The binder covered an extended strand near the N-terminus of its target, a flavin reductase-like domain-containing protein from Fastidiosipila sanguinis, along with a neighboring loop. This surface offered backbone for strand pairing, aromatic side chains and scattered charges.

Target sequence: MLYNEIDGYFNFNLKKGEKTMKEFKQIELKDINILSYLSPEEENFVIVSGDNKHHNAMVTNQISFGRMRDKDIATIYLGKDFYTRGYIEKKGRFSINLLPKSDASREILDKLAHLSGKDSDKFQETGLTLIPDKTPKIEEAEYVLTCRVIYRSHLEKDSFFKKYKKYAKEEYENGFDYAYVAEIKKVYKVIDAESSKAE

The starting design was a 76-residue minibinder that paired its third strand with that target strand, laid its first helix over the aromatic side chains and set its second strand against the loop.

Starting sequence: MTPEELFDILEPHADKIVKAFKKYPDKKSGSGVIELVIDGKIYELSYIVRRLTDSTNEAELSFSDYEVSFYLKRIQ

The two are predicted to dock like this:
Amino acid sequence: MLYNEIDGYFNFNLKKGEKTMKEFKQIELKDINILSYLSPEEENFVIVSGDNKHHNAMVTNQISFGRMRDKDIATIYLGKDFYTRGYIEKKGRFSINLLPKSDASREILDKLAHLSGKDSDKFQETGLTLIPDKTPKIEEAEYVLTCRVIYRSHLEKDSFFKKYKKYAKEEYENGFDYAYVAEIKKVYKVIDAESSKAE
Amino acid sequence: MTPEELFDILEPHADKIVKAFKKYPDKKSGSGVIELVIDGKIYELSYIVRRLTDSTNEAELSFSDYEVSFYLKRIQ
């Protein structure tokens, strides 16, 4: 049974005569065990920025979730990834894409980490599929968060508290990160709805 | 509305998109946005069309050499 107000992804592969659909079911942020994706060692968050024609994908673990006044937010910290930073500065929005916890997903995430900062077609290189939208998404995600940037700050030395000034000097010797505080606009669970082969 | 009914609504749009895009065989992909009214509700249909083959010769390309992806969302 399909609901009239459900967002959806539809693919027509005319060579195979194949039609597929994925339902984007709107859920609440609290319905995701988001902390299970945070890791000091593994980058599990896929950030897609730009538009349908000019875009980039990157992985990160430099992310936090919380509240700012009446809004749910995600804050991402970006350093030398000029492509993602450039698109976010230009468009003011991005998606956060959480792939299923699987070996196949881990392989894709590791490929993306290797491609970080390179001028390459990340989708072709990894096999990821872009979903067209003002805030483009990834078909392979289990959860998608759409984000609109509220505030940007460039981290600076004088803003680090005394106990952390040596830490900041060492961790940011090649430059301080930019923090992008973004409102989480929509949260989706991606559900395989139906596929069919046309005769 | 069923998935089959939605595919039936979207398929003519995929056909039109491929027909128009085939006129530019040197391009691998294109994108756009269409506004739809379905049962009195307003939707935004974002699309990407892609050529699946490496040929850029229009005489060698057929309708089946293309793929169309849609994202349908309600806006009103």

However plausible they seem, the structures and binding effects described here were computed, not measured. Each variant was built on, and compared with, the best design so far, called the reference.

## Variant 1: E44V

The predicted affinity conferred by E44V trailed far behind that of the starting design. Binder Glu44, on the second strand, lay near the like-charged target Asp133, so removing its charge might have looked helpful. Yet the valine variant could not be placed reliably on the target. The contacts did not explain the loss, and Glu44 stayed.

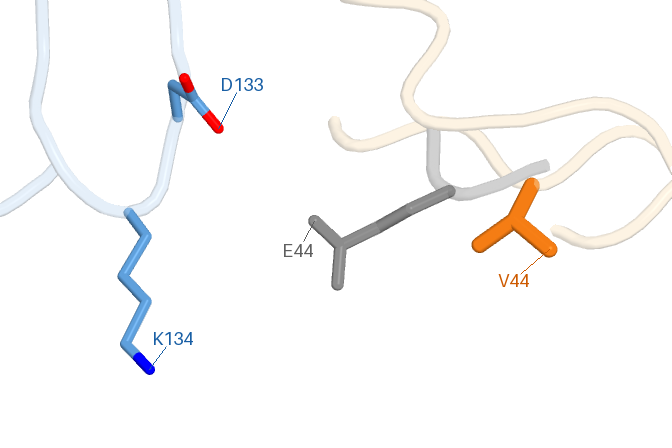
E44V is shown with the old side chain in gray, the new one in orange, and target Asp133 and Lys134 in blue. Each close-up shows one of several predicted models, with close polar atoms joined by dashes; some don't hold up in repeat predictions, and the text doesn't count them.

## Variant 2: L72Q

With L72Q in place, the target was predicted to be engaged far worse than by the reference. Binder Leu72, on the third strand, hydrogen-bonded through its backbone to target Gly8 and rested against target Phe10. Glutamine left the binding mode uncertain, probably because a polar amide suited that aromatic neighbor poorly. Leucine was kept.

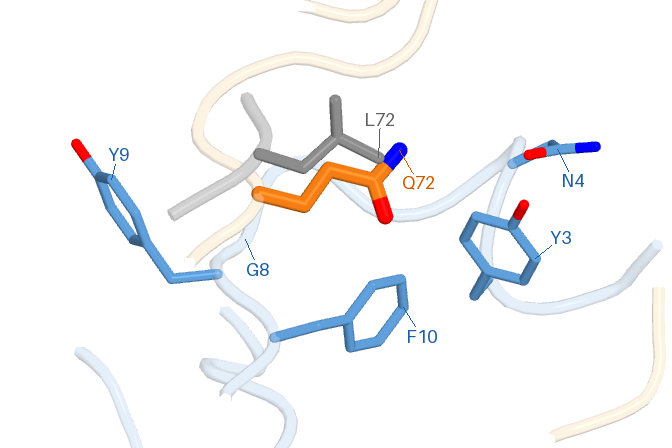
L72Q is shown with target Gly8, Tyr9 and Phe10.

## Variant 3: V18S

By the model's reckoning, the V18S variant was a much weaker binder than the reference. Binder Val18, in the first helix, only grazed target Leu14, yet no convincing complex emerged with serine. So light a contact hardly accounted for this; valine may instead have supported the binder's own fold. The substitution was dropped.

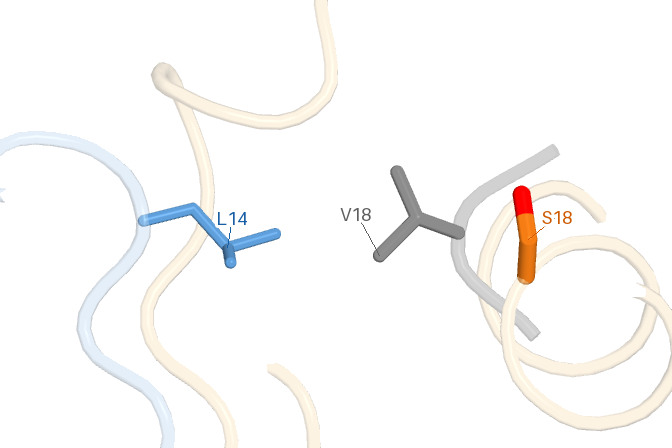
V18S is overlaid on the reference's pose, beside target Leu14.

## Variant 4: S69R

When it came to S69R, predicted binding got better. Binder Ser69, on the third strand, had hydrogen-bonded to target Tyr9 and Asn11. Arginine gave up those bonds but still lay against Tyr9, and it reached the target loop, touching Thr129 and hydrogen-bonding to the backbone of Leu130. Its length and donor-rich tip probably helped by bridging strand and loop. This variant became the reference.

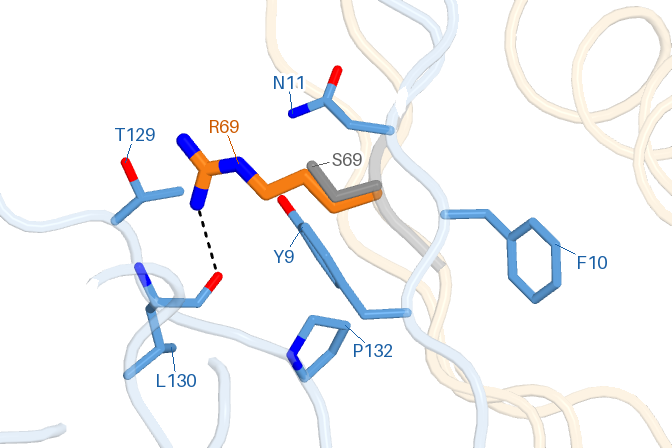
S69R is shown with target Tyr9, Asn11, Thr129 and Leu130.

## Variant 5: R69Q

The modelled grip of the R69Q variant loosened sharply. Glutamine touched and hydrogen-bonded to target Tyr9, much as serine had, but lost arginine's contacts with target Thr129 and Leu130. The shorter, neutral side chain apparently could not span the gap, and Arg69 remained.

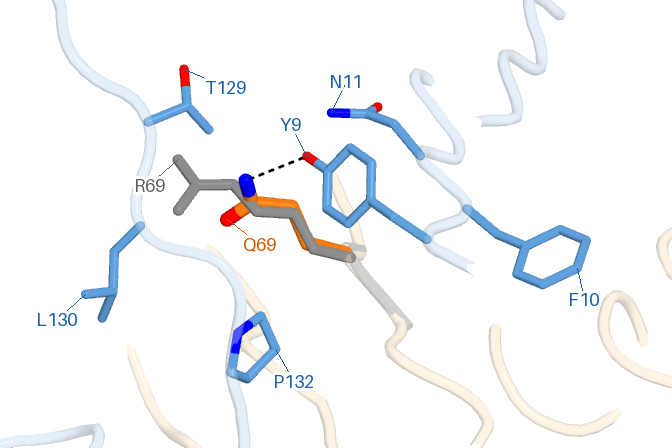
R69Q is shown with target Tyr9, Thr129 and Leu130.

## Variant 6: K73E

The computed affinity conferred by K73E fell far below that of the reference. Binder Lys73, on the third strand, touched target Asp7 and formed a salt bridge with target Asp133. Glutamate yielded no dependable arrangement of the complex, plausibly because both aspartates repelled it. Lysine was retained.

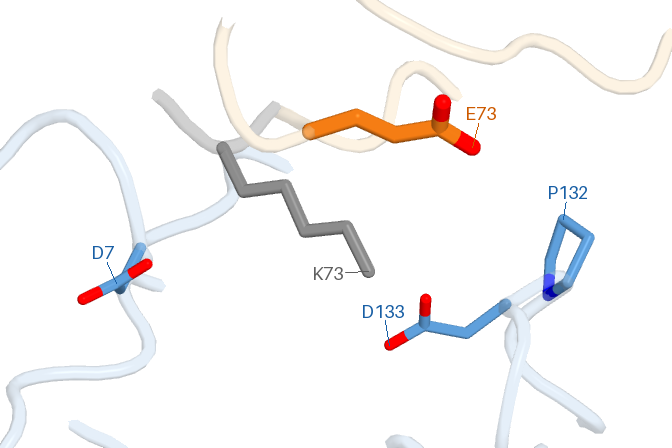
K73E is shown with target Asp7, Pro132 and Asp133.

## Variant 7: L6F

With L6F in place, the target was predicted to be engaged better than by the reference. In the first helix, binder Leu6 had touched target Phe10. Phenylalanine kept that contact and also reached target Leu2, although binder Tyr71 lost touch with target Gly8. The larger ring likely covered the hydrophobic patch more fully. The reference now carried L6F/S69R.

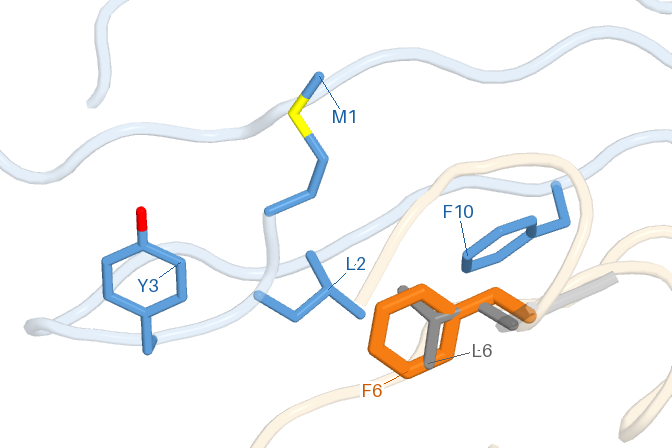
L6F is shown with target Leu2 and Phe10.

## Variant 8: R69Q

By the model's reckoning, R69Q, now tried alongside binder Phe6, made a far weaker binder than the reference. Arginine here contacted target Tyr9, Thr129, Leu130 and Pro132, whereas glutamine engaged only Tyr9. Elsewhere, binder Tyr71 regained target Gly8, but binder Ile48 and Phe70 parted from target Asn52 and Phe10, respectively. The link to the loop again seemed important, and Arg69 stayed.

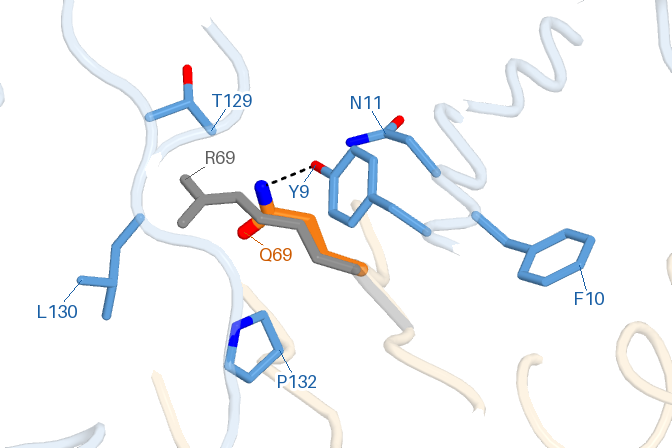
R69Q is shown with target Tyr9, Thr129, Leu130 and Pro132.

## Variant 9: R69F

When it came to R69F, predicted binding got much worse. Phenylalanine might have stacked on target Tyr9, but the variant had no well-defined position on the target. A rigid, nonpolar ring could not reproduce arginine's hydrogen bond to target Leu130, which may have contributed. The reference was unchanged.

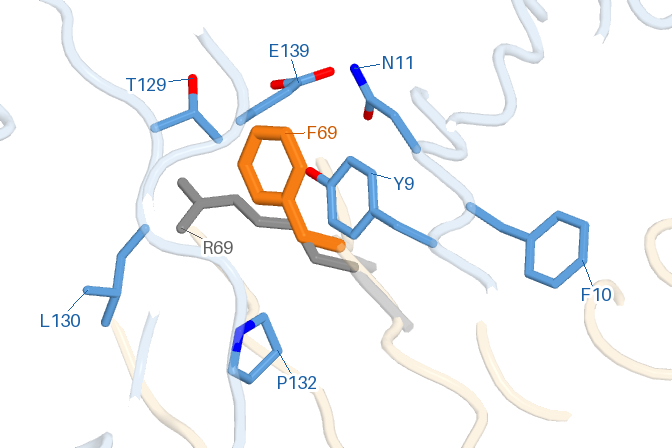
R69F is shown with target Tyr9, Thr129, Leu130 and Glu139.

## Variant 10: L72F

The modelled grip of the L72F variant loosened greatly. Binder Leu72 had touched target Leu2 and Phe10. Phenylalanine kept Phe10 and the backbone bond to target Gly8, lost Leu2, added a backbone bond to target Asp7, and spread against target Asp7, Gly8, Tyr9 and Met21.

Other contacts shifted too. Binder Val18 met target Leu14, and binder Arg69 traded target Thr129 for a hydrogen bond to Asn11 and a salt bridge with Glu139. Binder Ser46 and Ile48 lost target Pro132 and Asn52, respectively. The bulky ring may have won its local contacts by disturbing the wider fit. Leucine was kept.

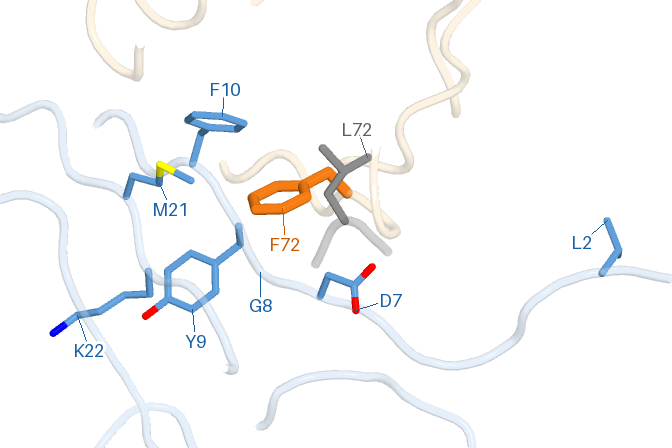
L72F is shown with target Leu2, Asp7, Gly8, Phe10 and Met21.

## Variant 11: E67N

The predicted affinity conferred by E67N trailed that of the reference by a wide margin. Binder Glu67, on the third strand, lay against target Asn11 and hydrogen-bonded to it. With asparagine the placement became unreliable, perhaps because a shorter, uncharged side chain could not maintain that bond. Glu67 remained.

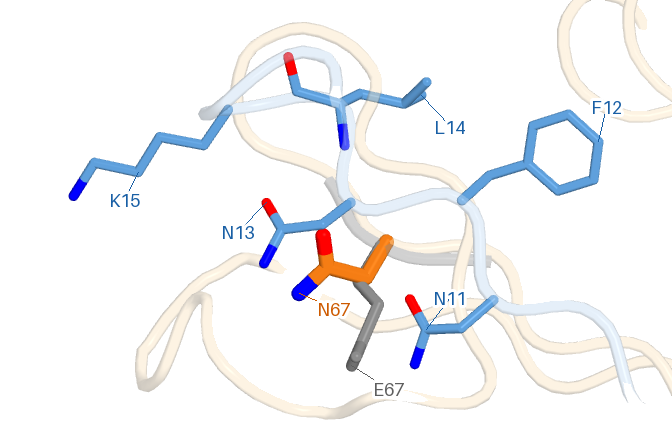
E67N is overlaid on the reference's pose, with target Asn11, Asn13 and Lys15.

## Variant 12: R69Y

With R69Y in place, modelled engagement of the target was far worse than with the reference. Arginine's bridge between target Tyr9 and the loop gave way to an uncertain complex. Tyrosine's hydroxyl could donate a hydrogen bond, as could serine and glutamine, so arginine's advantage probably also involved its flexible reach or positive charge. The substitution was discarded.

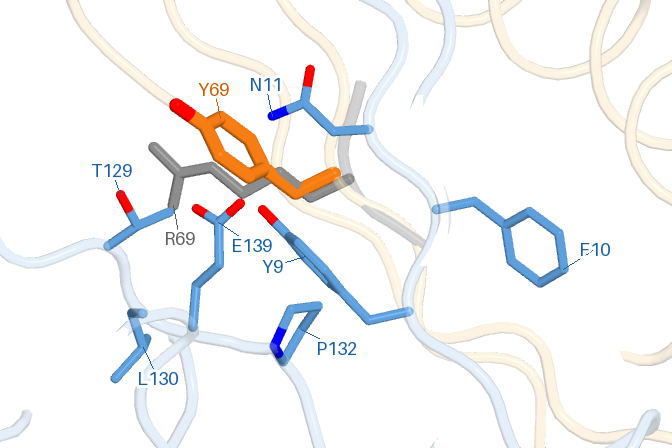
R69Y is shown with target Tyr9, Thr129, Leu130 and Pro132.

## Variant 13: I48K

By the model's reckoning, the I48K variant was a much weaker binder than the reference. Binder Ile48, on the second strand, sat against target Asn52 and Pro132. No trustworthy complex was obtained with lysine, whose charge and flexibility presumably suited the proline ring less than a branched hydrocarbon did. Isoleucine stayed.

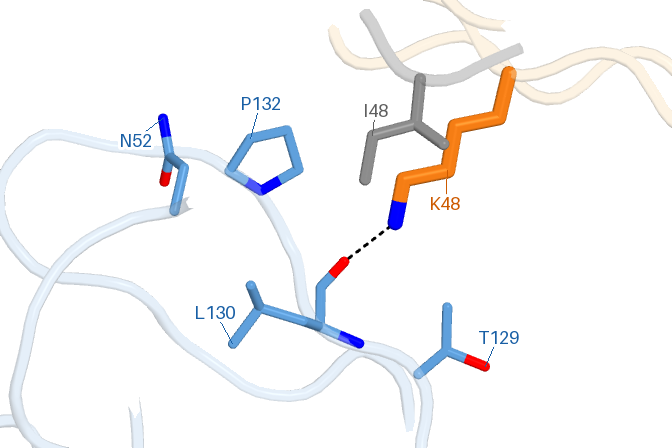
I48K is shown with target Asn52, Leu130 and Pro132.

## Variant 14: S46A

When it came to S46A, computed binding got much worse. Binder Ser46, also on the second strand, touched target Pro132, and removing just its hydroxyl left the binder's position in doubt. Serine had shown no hydrogen bond to the target, so the contacts offered no clear reason. Ser46 was retained.

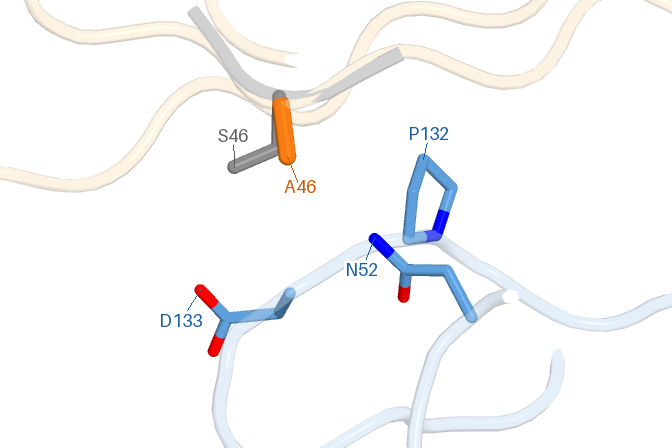
S46A is overlaid on the reference's pose, with target Asn52, Pro132 and Asp133.

## Variant 15: A14V

The predicted grip of the A14V variant tightened greatly. In the first helix, binder Ala14 had touched only target Phe12, whereas valine reached both Phe12 and target Leu14. Binder Arg74 also gained contact with target Asn4, while binder Arg69 slipped off target Pro132. The added methyl groups probably filled spare room between hydrophobic side chains. This variant became the reference.

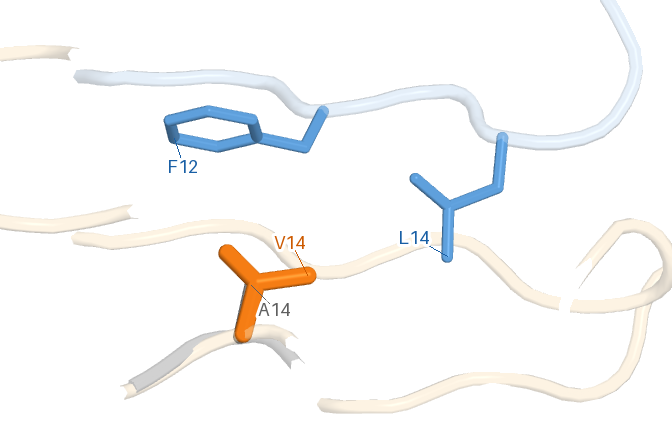
A14V is shown with target Phe12 and Leu14.

## The resulting design

The best design overall carried L6F/A14V/S69R. It was predicted to bind far better than the starting design, and its interface was modelled with confidence.

Final sequence: MTPEEFFDILEPHVDKIVKAFKKYPDKKSGSGVIELVIDGKIYELSYIVRRLTDSTNEAELSFSDYEVRFYLKRIQ

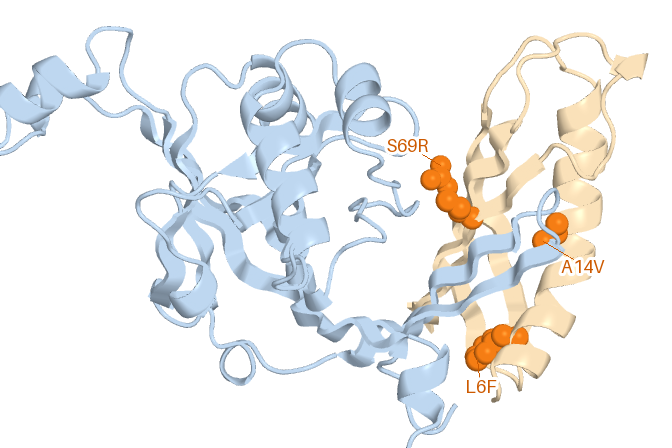
The final complex is shown with the target in pale blue, the binder in pale orange and the L6F/A14V/S69R side chains as orange spheres.

The predictions favored a binder whose third strand paired with the target, joining the backbones of binder Tyr66, Val68, Phe70 and Leu72 to target Leu14, Phe12, Phe10 and Gly8. On that strand they preferred glutamate at 67, leucine at 72 and a positive lysine at 73. Arginine was the best residue tried at 69; it still spanned target Tyr9 and Thr129 in the final model, although its bond to Leu130 was no longer seen. Binder Tyr71 also bridged strand and loop, but was never varied.

In the first helix, the predictions favored hydrophobic cover for target Phe10, Phe12, Leu14 and Met21, with phenylalanine at binder position 6 and valine at 14 joining Phe7 and Leu10. On the second strand, they favored keeping Ser46 and Ile48 against target Pro132.

They disfavored glutamine or aromatic rings at binder position 69, polarity or extra bulk at 72, a negative charge at 73, a shorter amide at 67 and lysine at 48. They also warned against treating binder Val18 or Glu44 as expendable merely because their contacts looked slight or unfavorable.